The target is a DUF2087 domain-containing protein from Actinomycetes.

Target sequence: MTQGQAGVDRARALADPASFDEIADPGLRRVLRAYLVRGRLPVVPRGGAKRSLLLAYLATAFEPGVRYPESEVNSIVGTWNPDVAALRRYLVDEGLLARQDSVYWRCGGWV

Starting minibinder: QFEKYYRMFSSMTSREELLEFAQDLIRKVEEYEDEDDDDDDDDDFIEDYKELINFLDYYLLVQQ

Modelled complex:
């Protein structure tokens, strides 16, 4: 199993409503219920704490210590929304992923 | 905008999945609108969801 496929599997699990019930933080739980719809993220919060919480949660699809080529990042974030370039940018801008030479790795996120 | 919606819907494998997605969007719109005074939360995802629902109705009508 590739690291990209493991990330896809984690991405799908993160967006599964069964996972929301196990979130202790009610603020995060509320954001997940509002913005994740049957495994997809049709819209991204426009900013503020909601956006930061949501992106930090989704960043956990990426395993610490793993380096992902851009194509694998696209496969992972593409499970949520086809605008993969926007999602990559959001994750980097929030300090959740870092990148160099089209290779990405996790540098933040929910624990 | 409509291209993003089309791409997302075309990635779903069945009409049943599309209908369930629409039902969940409708439920979220209804749930959020039950909070009567929550206009201008600096977030307008309800309007985006209403737009999605309208497009999905059209998409399902023309789908083979």
């Amino acid at each position: 199993m590739t690291q990209g496929q493991a990330g896809v599997d984690r991405a799908r699990a993160l967006a599964d409503p069964a996972s929301f019930d196990e979130i202790a933080d009610p603020g995060l739980r509320r954001v997940l219920r509002a913005y994740l719809v049957r495994g997809r993220l049709p819209v991204v919060p426009r900013g503020g704490a909601k956006r930061s919480l949501l992106l930090a949660y989704l960043a956990t699809a990426f395993e610490p210590g793993v380096r992902y080529p851009e194509s694998e990042v696209n496969s992972i974030v593409g499970t949520w929304n086809p605008d993969v370039a926007a999602l990559r940018r959001y994750l980097v801008d929030e300090g959740l992923l870092a990148r160099q030479d089209s290779v990405y790795w996790r540098c933040g996120g929910w624990v | 905008q409509f291209e993003k919606y089309y791409r997302m819907f075309s990635s779903m494998t069945s009409r049943e999945e599309l209908l369930e997605f629409a039902q969940d969007l409708i439920r979220k719109v209804e749930e959020y609108e039950d909070e009567d005074d929550d206009d201008d939360d600096d977030d307008d995802f309800i309007e985006d969801y209403k737009e999605l629902i309208n497009f999905l109705d059209y998409y399902l009508l023309v789908q083979q």

All structures and binding changes here were predicted by computer, and none was measured in the lab.

## Step 1: M8->K/D24->N

The binder's M8 lay against the target's P42 and P82, and its D24 formed a salt bridge with the target's R38. With these swaps, the binder was predicted to bind far less strongly. No reliable complex emerged. Lysine probably suited the nonpolar proline rings poorly, though the two swaps were not separated.

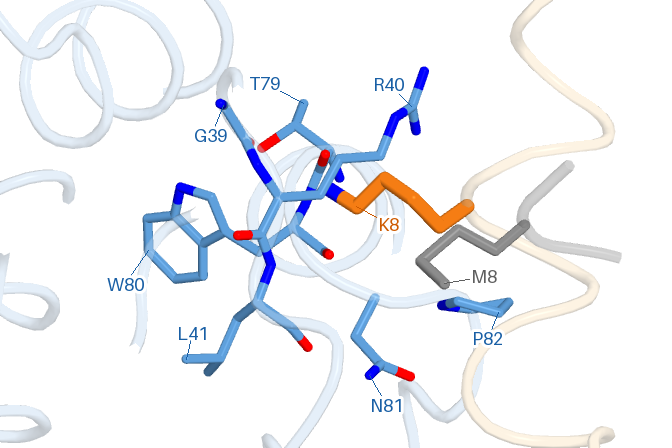
M8->K overlaid on the earlier pose near the target's R40, N81 and P82, with the old side chain gray, the new one orange and target residues blue. In every panel, a dashed line is a polar contact in that particular model; a bond that most other predictions lack is treated as absent in the text.

## Step 2: M8->L

Here the methionine touching the target's P42 and P82 was replaced on its own. Under M8->L, predicted binding was better, and this became the best design so far. Leucine kept both proline contacts, and the binder's D42 gained a salt bridge to the target's K50. A similarly hydrophobic but less flexible side chain may have settled more readily against the rings.

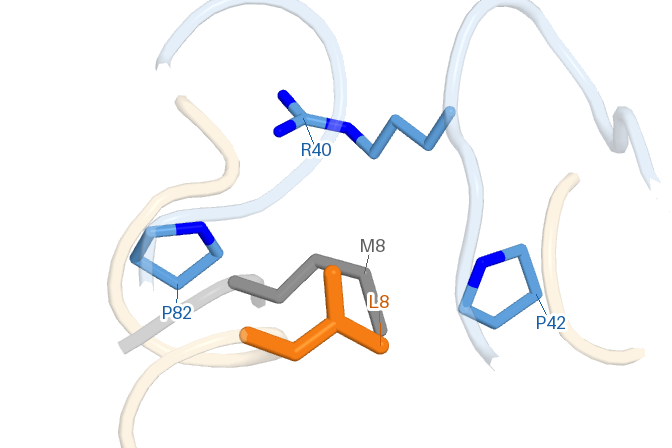
M8->L beside the target's R40, P42 and P82.

## Step 3: L8->I/K28->W/D44->Y/D48->L

L8 sat against the target's prolines, while K28 touched the target's V37 and hydrogen-bonded to its R33 backbone. The binder's D44 and D48 both paired with the target's R46, and D48 also met its V43. These swaps were expected to weaken binding greatly, so they were dropped. The binder could not be placed with confidence. Removing both acidic partners of that arginine was one plausible cause among several.

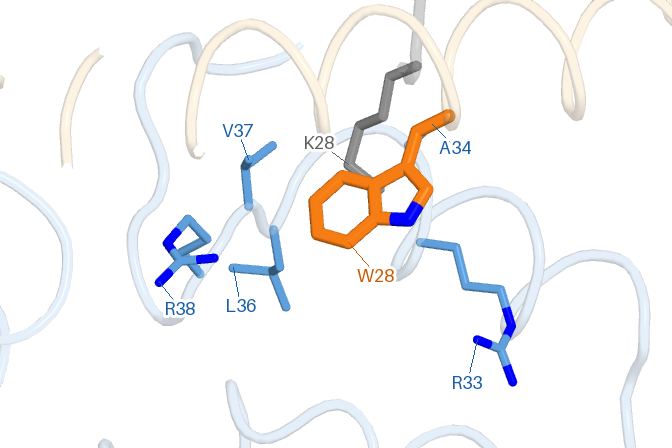
K28->W near the target's R33, A34 and V37.

## Step 4: E17->Y/D44->Q

The binder's E17 and D44 formed salt bridges with the target's R40 and R46, respectively. Following these swaps, the modelled binder held less tightly, and neither was kept. Y17 lay against the target's R38 and hydrogen-bonded to its backbone. Q44 still touched the target's R46, but the binder's D48 lost the target's V43. Neutral contacts apparently did not make up for giving up both charge pairs together.

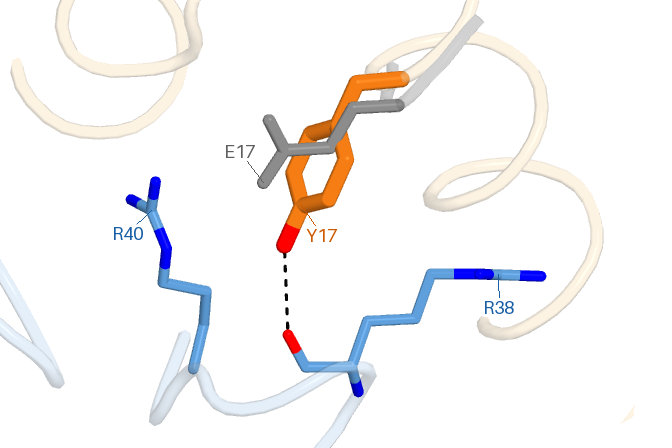
E17->Y with the target's R38 and R40.

## Step 5: L8->Y/S11->T

L8 touched the target's P42 and P82, and S11 hydrogen-bonded to its R40. Edited this way, the binder was predicted to bind less strongly, so leucine and serine stayed. Y8 spread across the target's R40, P42, N81 and P82, while T11 only grazed R40 and P82. The binder's R7, E17 and Y49 each lost a contact, suggesting that the added bulk pushed neighbors out of place.

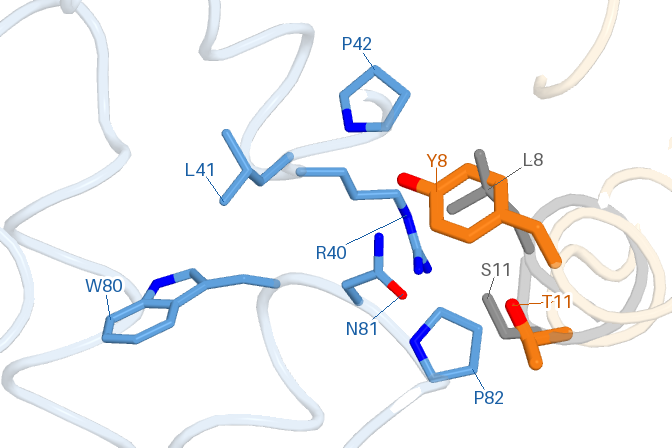
L8->Y/S11->T among the target's R40, P42, N81 and P82.

## Step 6: E17->Y/D24->Y/F45->Q/Y49->R

E17 and D24 paired with the target's R40 and R38, and F45 covered its A34 and Y35. The binder's Y49 hydrogen-bonded to the target's A34 backbone and touched its V37, P42 and V43. Under these swaps, computed binding was far worse, and all were discarded. There was no trustworthy pose to inspect. Polar groups likely suited that nonpolar patch badly, and trading acids for an arginine could have added repulsion from the basic target surface.

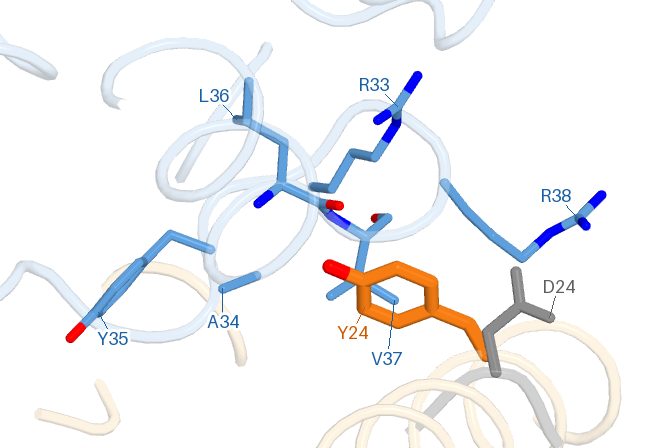
D24->Y overlaid on the earlier pose near the target's V37 and R38.

## Step 7: L8->I/F21->Y/D24->Y/K28->Q

The binder's F21 lay across the target's V37, R38, R40 and P42. L8 met the target's prolines, D24 its R38, and K28 its R33 and V37. This combination was expected to weaken binding severely and was set aside. The binding arrangement was too uncertain to interpret. Tyrosine's hydroxyl may have been hard to accommodate at the closely surrounded position 21, but the other swaps could also have been responsible.

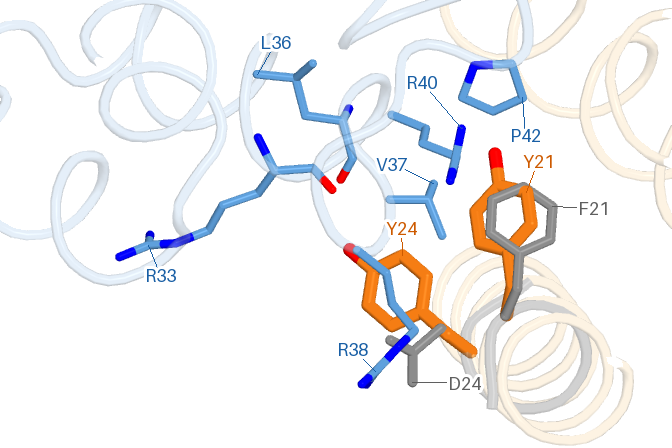
F21->Y/D24->Y overlaid on the earlier pose near the target's V37, R38, R40 and P42.

## Step 8: L8->Q/M12->V/F21->M/L52->V

L8, F21 and L52 all touched the target's P42, and M12 rested on its R40. Following these swaps, predicted binding was much less tight, and none was retained. Q8 still reached both target prolines, but M21 kept only the target's V37 and R38. V12 and V52 merely brushed the target's R40 and V43, respectively. The binder also lost its S11 hydrogen bond and a salt bridge from K4 to the target's D83. Together, the smaller or more polar side chains probably left this surface poorly covered.

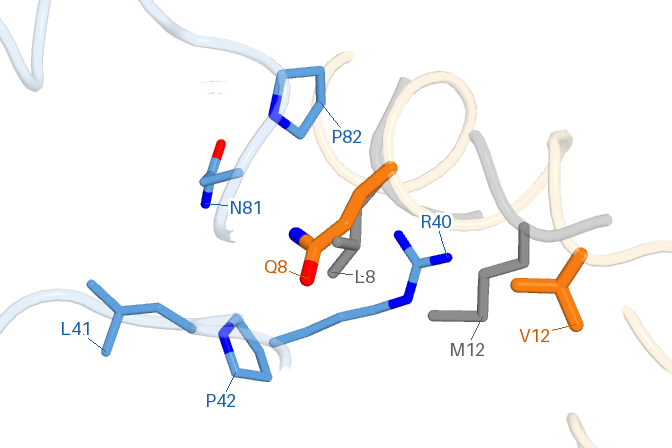
L8->Q/M12->V near the target's R40, P42 and P82.

## Step 9: D40->Y/L52->I

The binder's D40 had no lasting contact with the target, while its L52 touched the target's P42. With this pair, the binder was predicted to bind more strongly, making it the best design so far. The binder's Y40 made no stable contact either, and I52 only skimmed the target's P42 and V43. The contacts did not explain the gain.

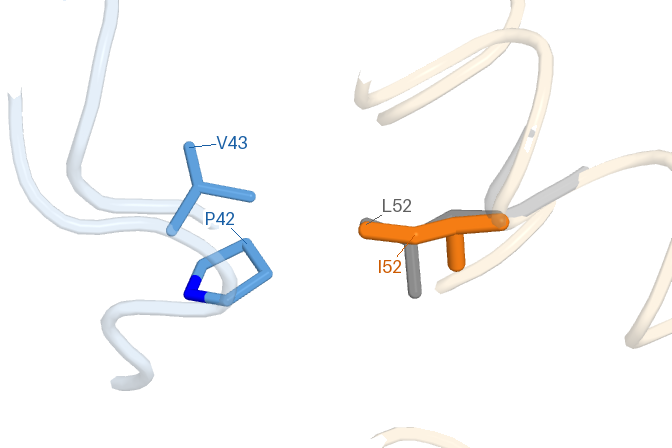
L52->I next to the target's P42 and V43.

## Step 10: L8->V/E17->Q

L8 now rested on the target's P42, and E17 paired with its R40. Under these swaps, modelled binding was far worse, so both were rejected. V8 touched the target's P82 instead, Q17 made no consistent contact, and the binder's R7 lost the target's P82 and D83. Valine may have been too short to fill leucine's place, with the missing salt bridge possibly contributing.

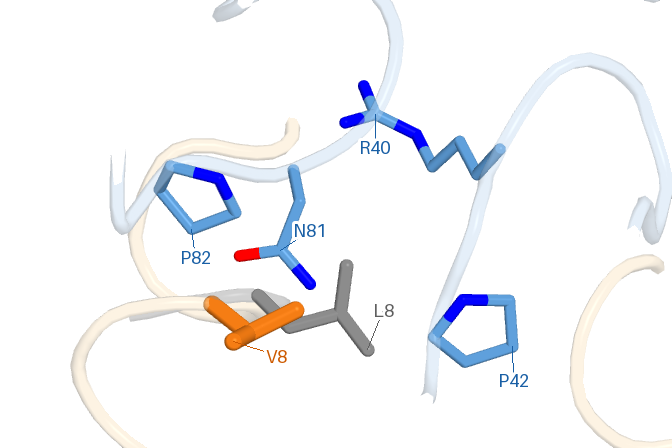
L8->V near the target's P42 and P82.

## Step 11: F45->L/V62->A

F45 lay on the target's A34 and Y35, while V62 had no regular contact. The pair was expected to improve binding and was carried forward. L45 kept both contacts and added the target's V43, and A62 stayed clear. The binder's R7 gained contact with the target's D83, and its D41 a backbone hydrogen bond to the target's K50, although its Y32 left the target's A34. Leucine perhaps fitted this patch better than a flat ring, but it was not tested alone.

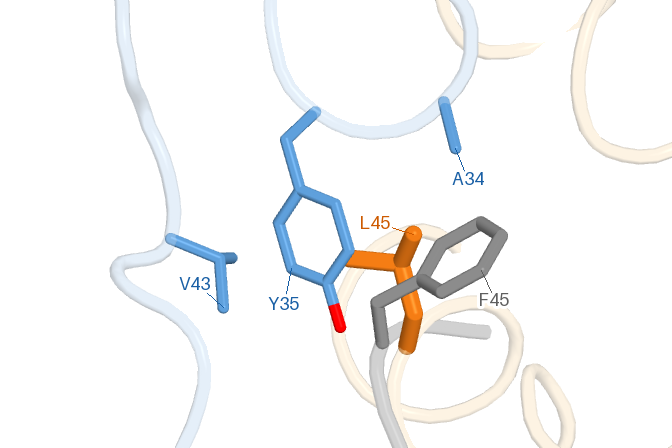
F45->L with the target's A34, Y35 and V43.

## Step 12: D24->K

The binder's D24 lay against the target's R38 and formed a salt bridge with it. Following this charge reversal, the binder was predicted to bind about as tightly as the best design so far, which kept its aspartate. K24 touched the target's V37 and R38. The salt bridge was apparently dispensable, perhaps because lysine's long hydrocarbon stem offered compensating contact.

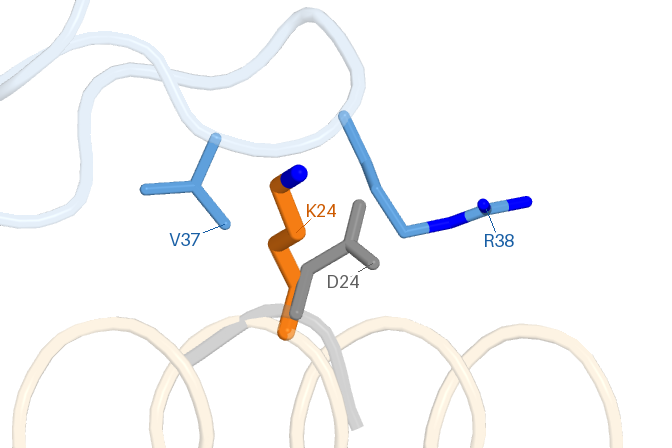
D24->K beside the target's V37 and R38.

## Step 13: L8->V/F21->L/D39->Q/L45->V

L8 touched the target's P42, F21 its V37 and P42, and L45 its A34, Y35 and V43. The binder's D39 had no persistent partner. With these swaps, the binder was computed to bind far less strongly, and they were dropped. No convincing complex formed. Shrinking several hydrophobic side chains at once probably removed too much of the fit.

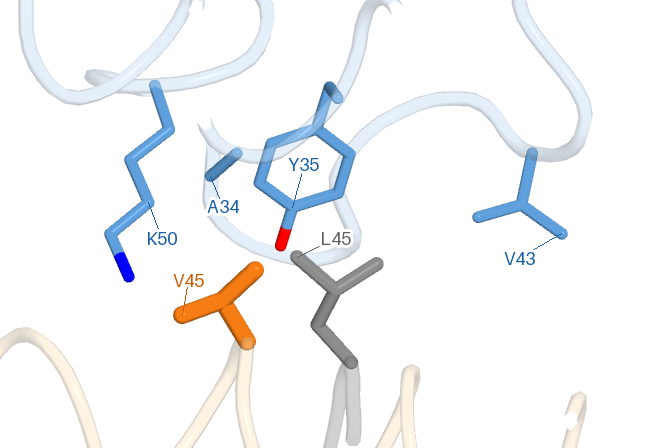
L45->V near the target's A34, Y35 and V43.

## Step 14: F21->D/Y49->M

F21 covered the target's V37 and P42, while Y49 touched its V43 and hydrogen-bonded to its A34 backbone. Under this pair, predicted binding was far worse, so both aromatics stayed. The binder's placement was unreliable. Aspartate would have put a charge against nonpolar groups, and methionine lacked tyrosine's hydrogen-bonding hydroxyl, so either could have been costly.

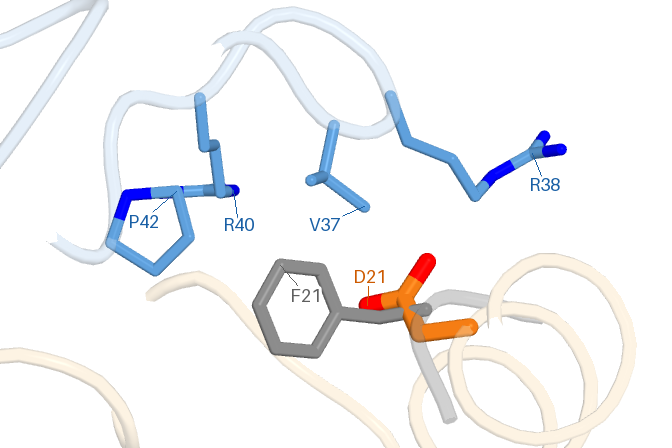
F21->D overlaid on the earlier pose near the target's V37, R38, R40 and P42.

## Step 15: L8->V/K28->S

L8 met the target's P42, and K28 its V37 and R33 backbone. These swaps were expected to weaken binding sharply and were not kept. V8 again touched the target's P82 instead, and S28 made no lasting contact. The binder's S11 and E17 lost their bonds to the target's R40. New contacts from the binder's F21 to the target's R38, and from its E47 to the target's R46, evidently did not compensate. The repeated shift cast suspicion on valine, without isolating it.

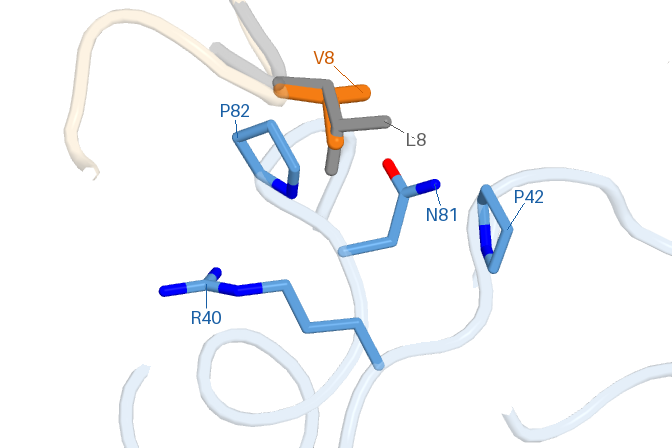
L8->V with the target's R40, P42 and P82.

## Step 16: D39->E

D39, in a binder loop, had no stable contact with the target. Following D39->E, modelled binding was about as tight as before, and the swap was not adopted. Glutamate found no regular partner either, as might be expected from a small change that preserved the charge.

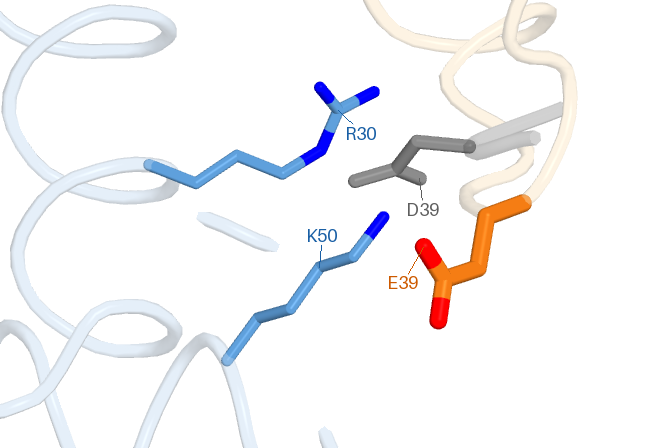
D39->E with the target's R30 and K50.

## Step 17: Y5->A/M12->F/K28->F/D48->Q

The binder's Y5 had no consistent contact. M12 rested on the target's R40, K28 met its R33 and V37, and D48 paired with its R46. With these swaps, the binder was predicted to bind more strongly, and all were kept. F12 lay on the target's R40, F28 on its A34 and Q48 on its V43, while A5 stayed clear. The binder's F21 regained the target's R38, and its E17 lost the salt bridge. Better packing may have outweighed the lost polar bonds, though no single swap could be credited.

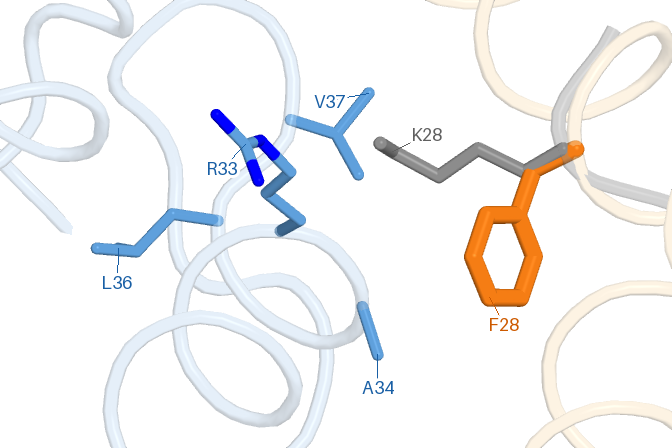
K28->F near the target's R33, A34 and V37.

## What the predictions favor

The best design overall came from step 17, combining its swaps with those of steps 2, 9 and 11. It had a confidently modelled interface and was predicted to bind far better than the start.

Final sequence: QFEKAYRLFSSFTSREELLEFAQDLIRFVEEYEDEDDDDYDDDDLIEQYKEIINFLDYYLLAQQ

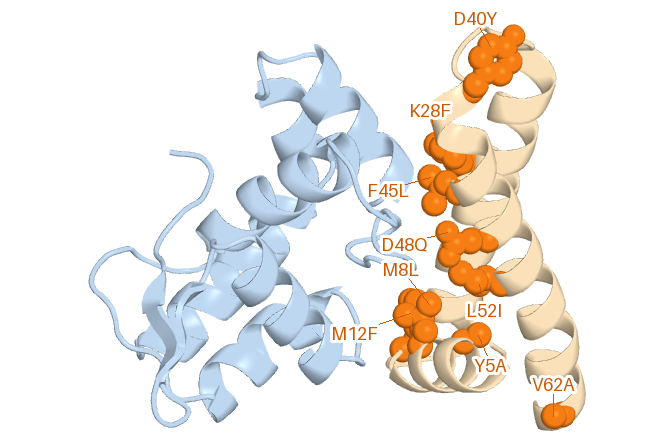
The final complex, with the target pale blue, the binder pale orange and side chains that differ from the start shown as orange spheres.

The predictions favor well-fitted hydrophobic cover over the target's A34, Y35, V37, P42 and V43. On the binder, that means leucine at 8, phenylalanine at 21, leucine at 25 and 45, and tyrosine at 49, whose hydroxyl can bond to the target's A34 backbone. Phenylalanines at 12 and 28 also fit, although they arrived as part of a group.

Around that patch, the favored design keeps polar partners: S11 for the target's R40, E20 and D24 for its R38, D44 for its R46, D42 for its K50, and R7 for its D83. Not every charge pair appears essential, since D24->K made little predicted difference and the best design did without the salt bridges from binder positions 17 and 48.

The predictions argue against shrinking several hydrophobic contacts together or making them polar. Every variant that replaced the binder's L8, F21 or Y49 fared worse, though always with other swaps alongside, so those are the residues to be most cautious about changing.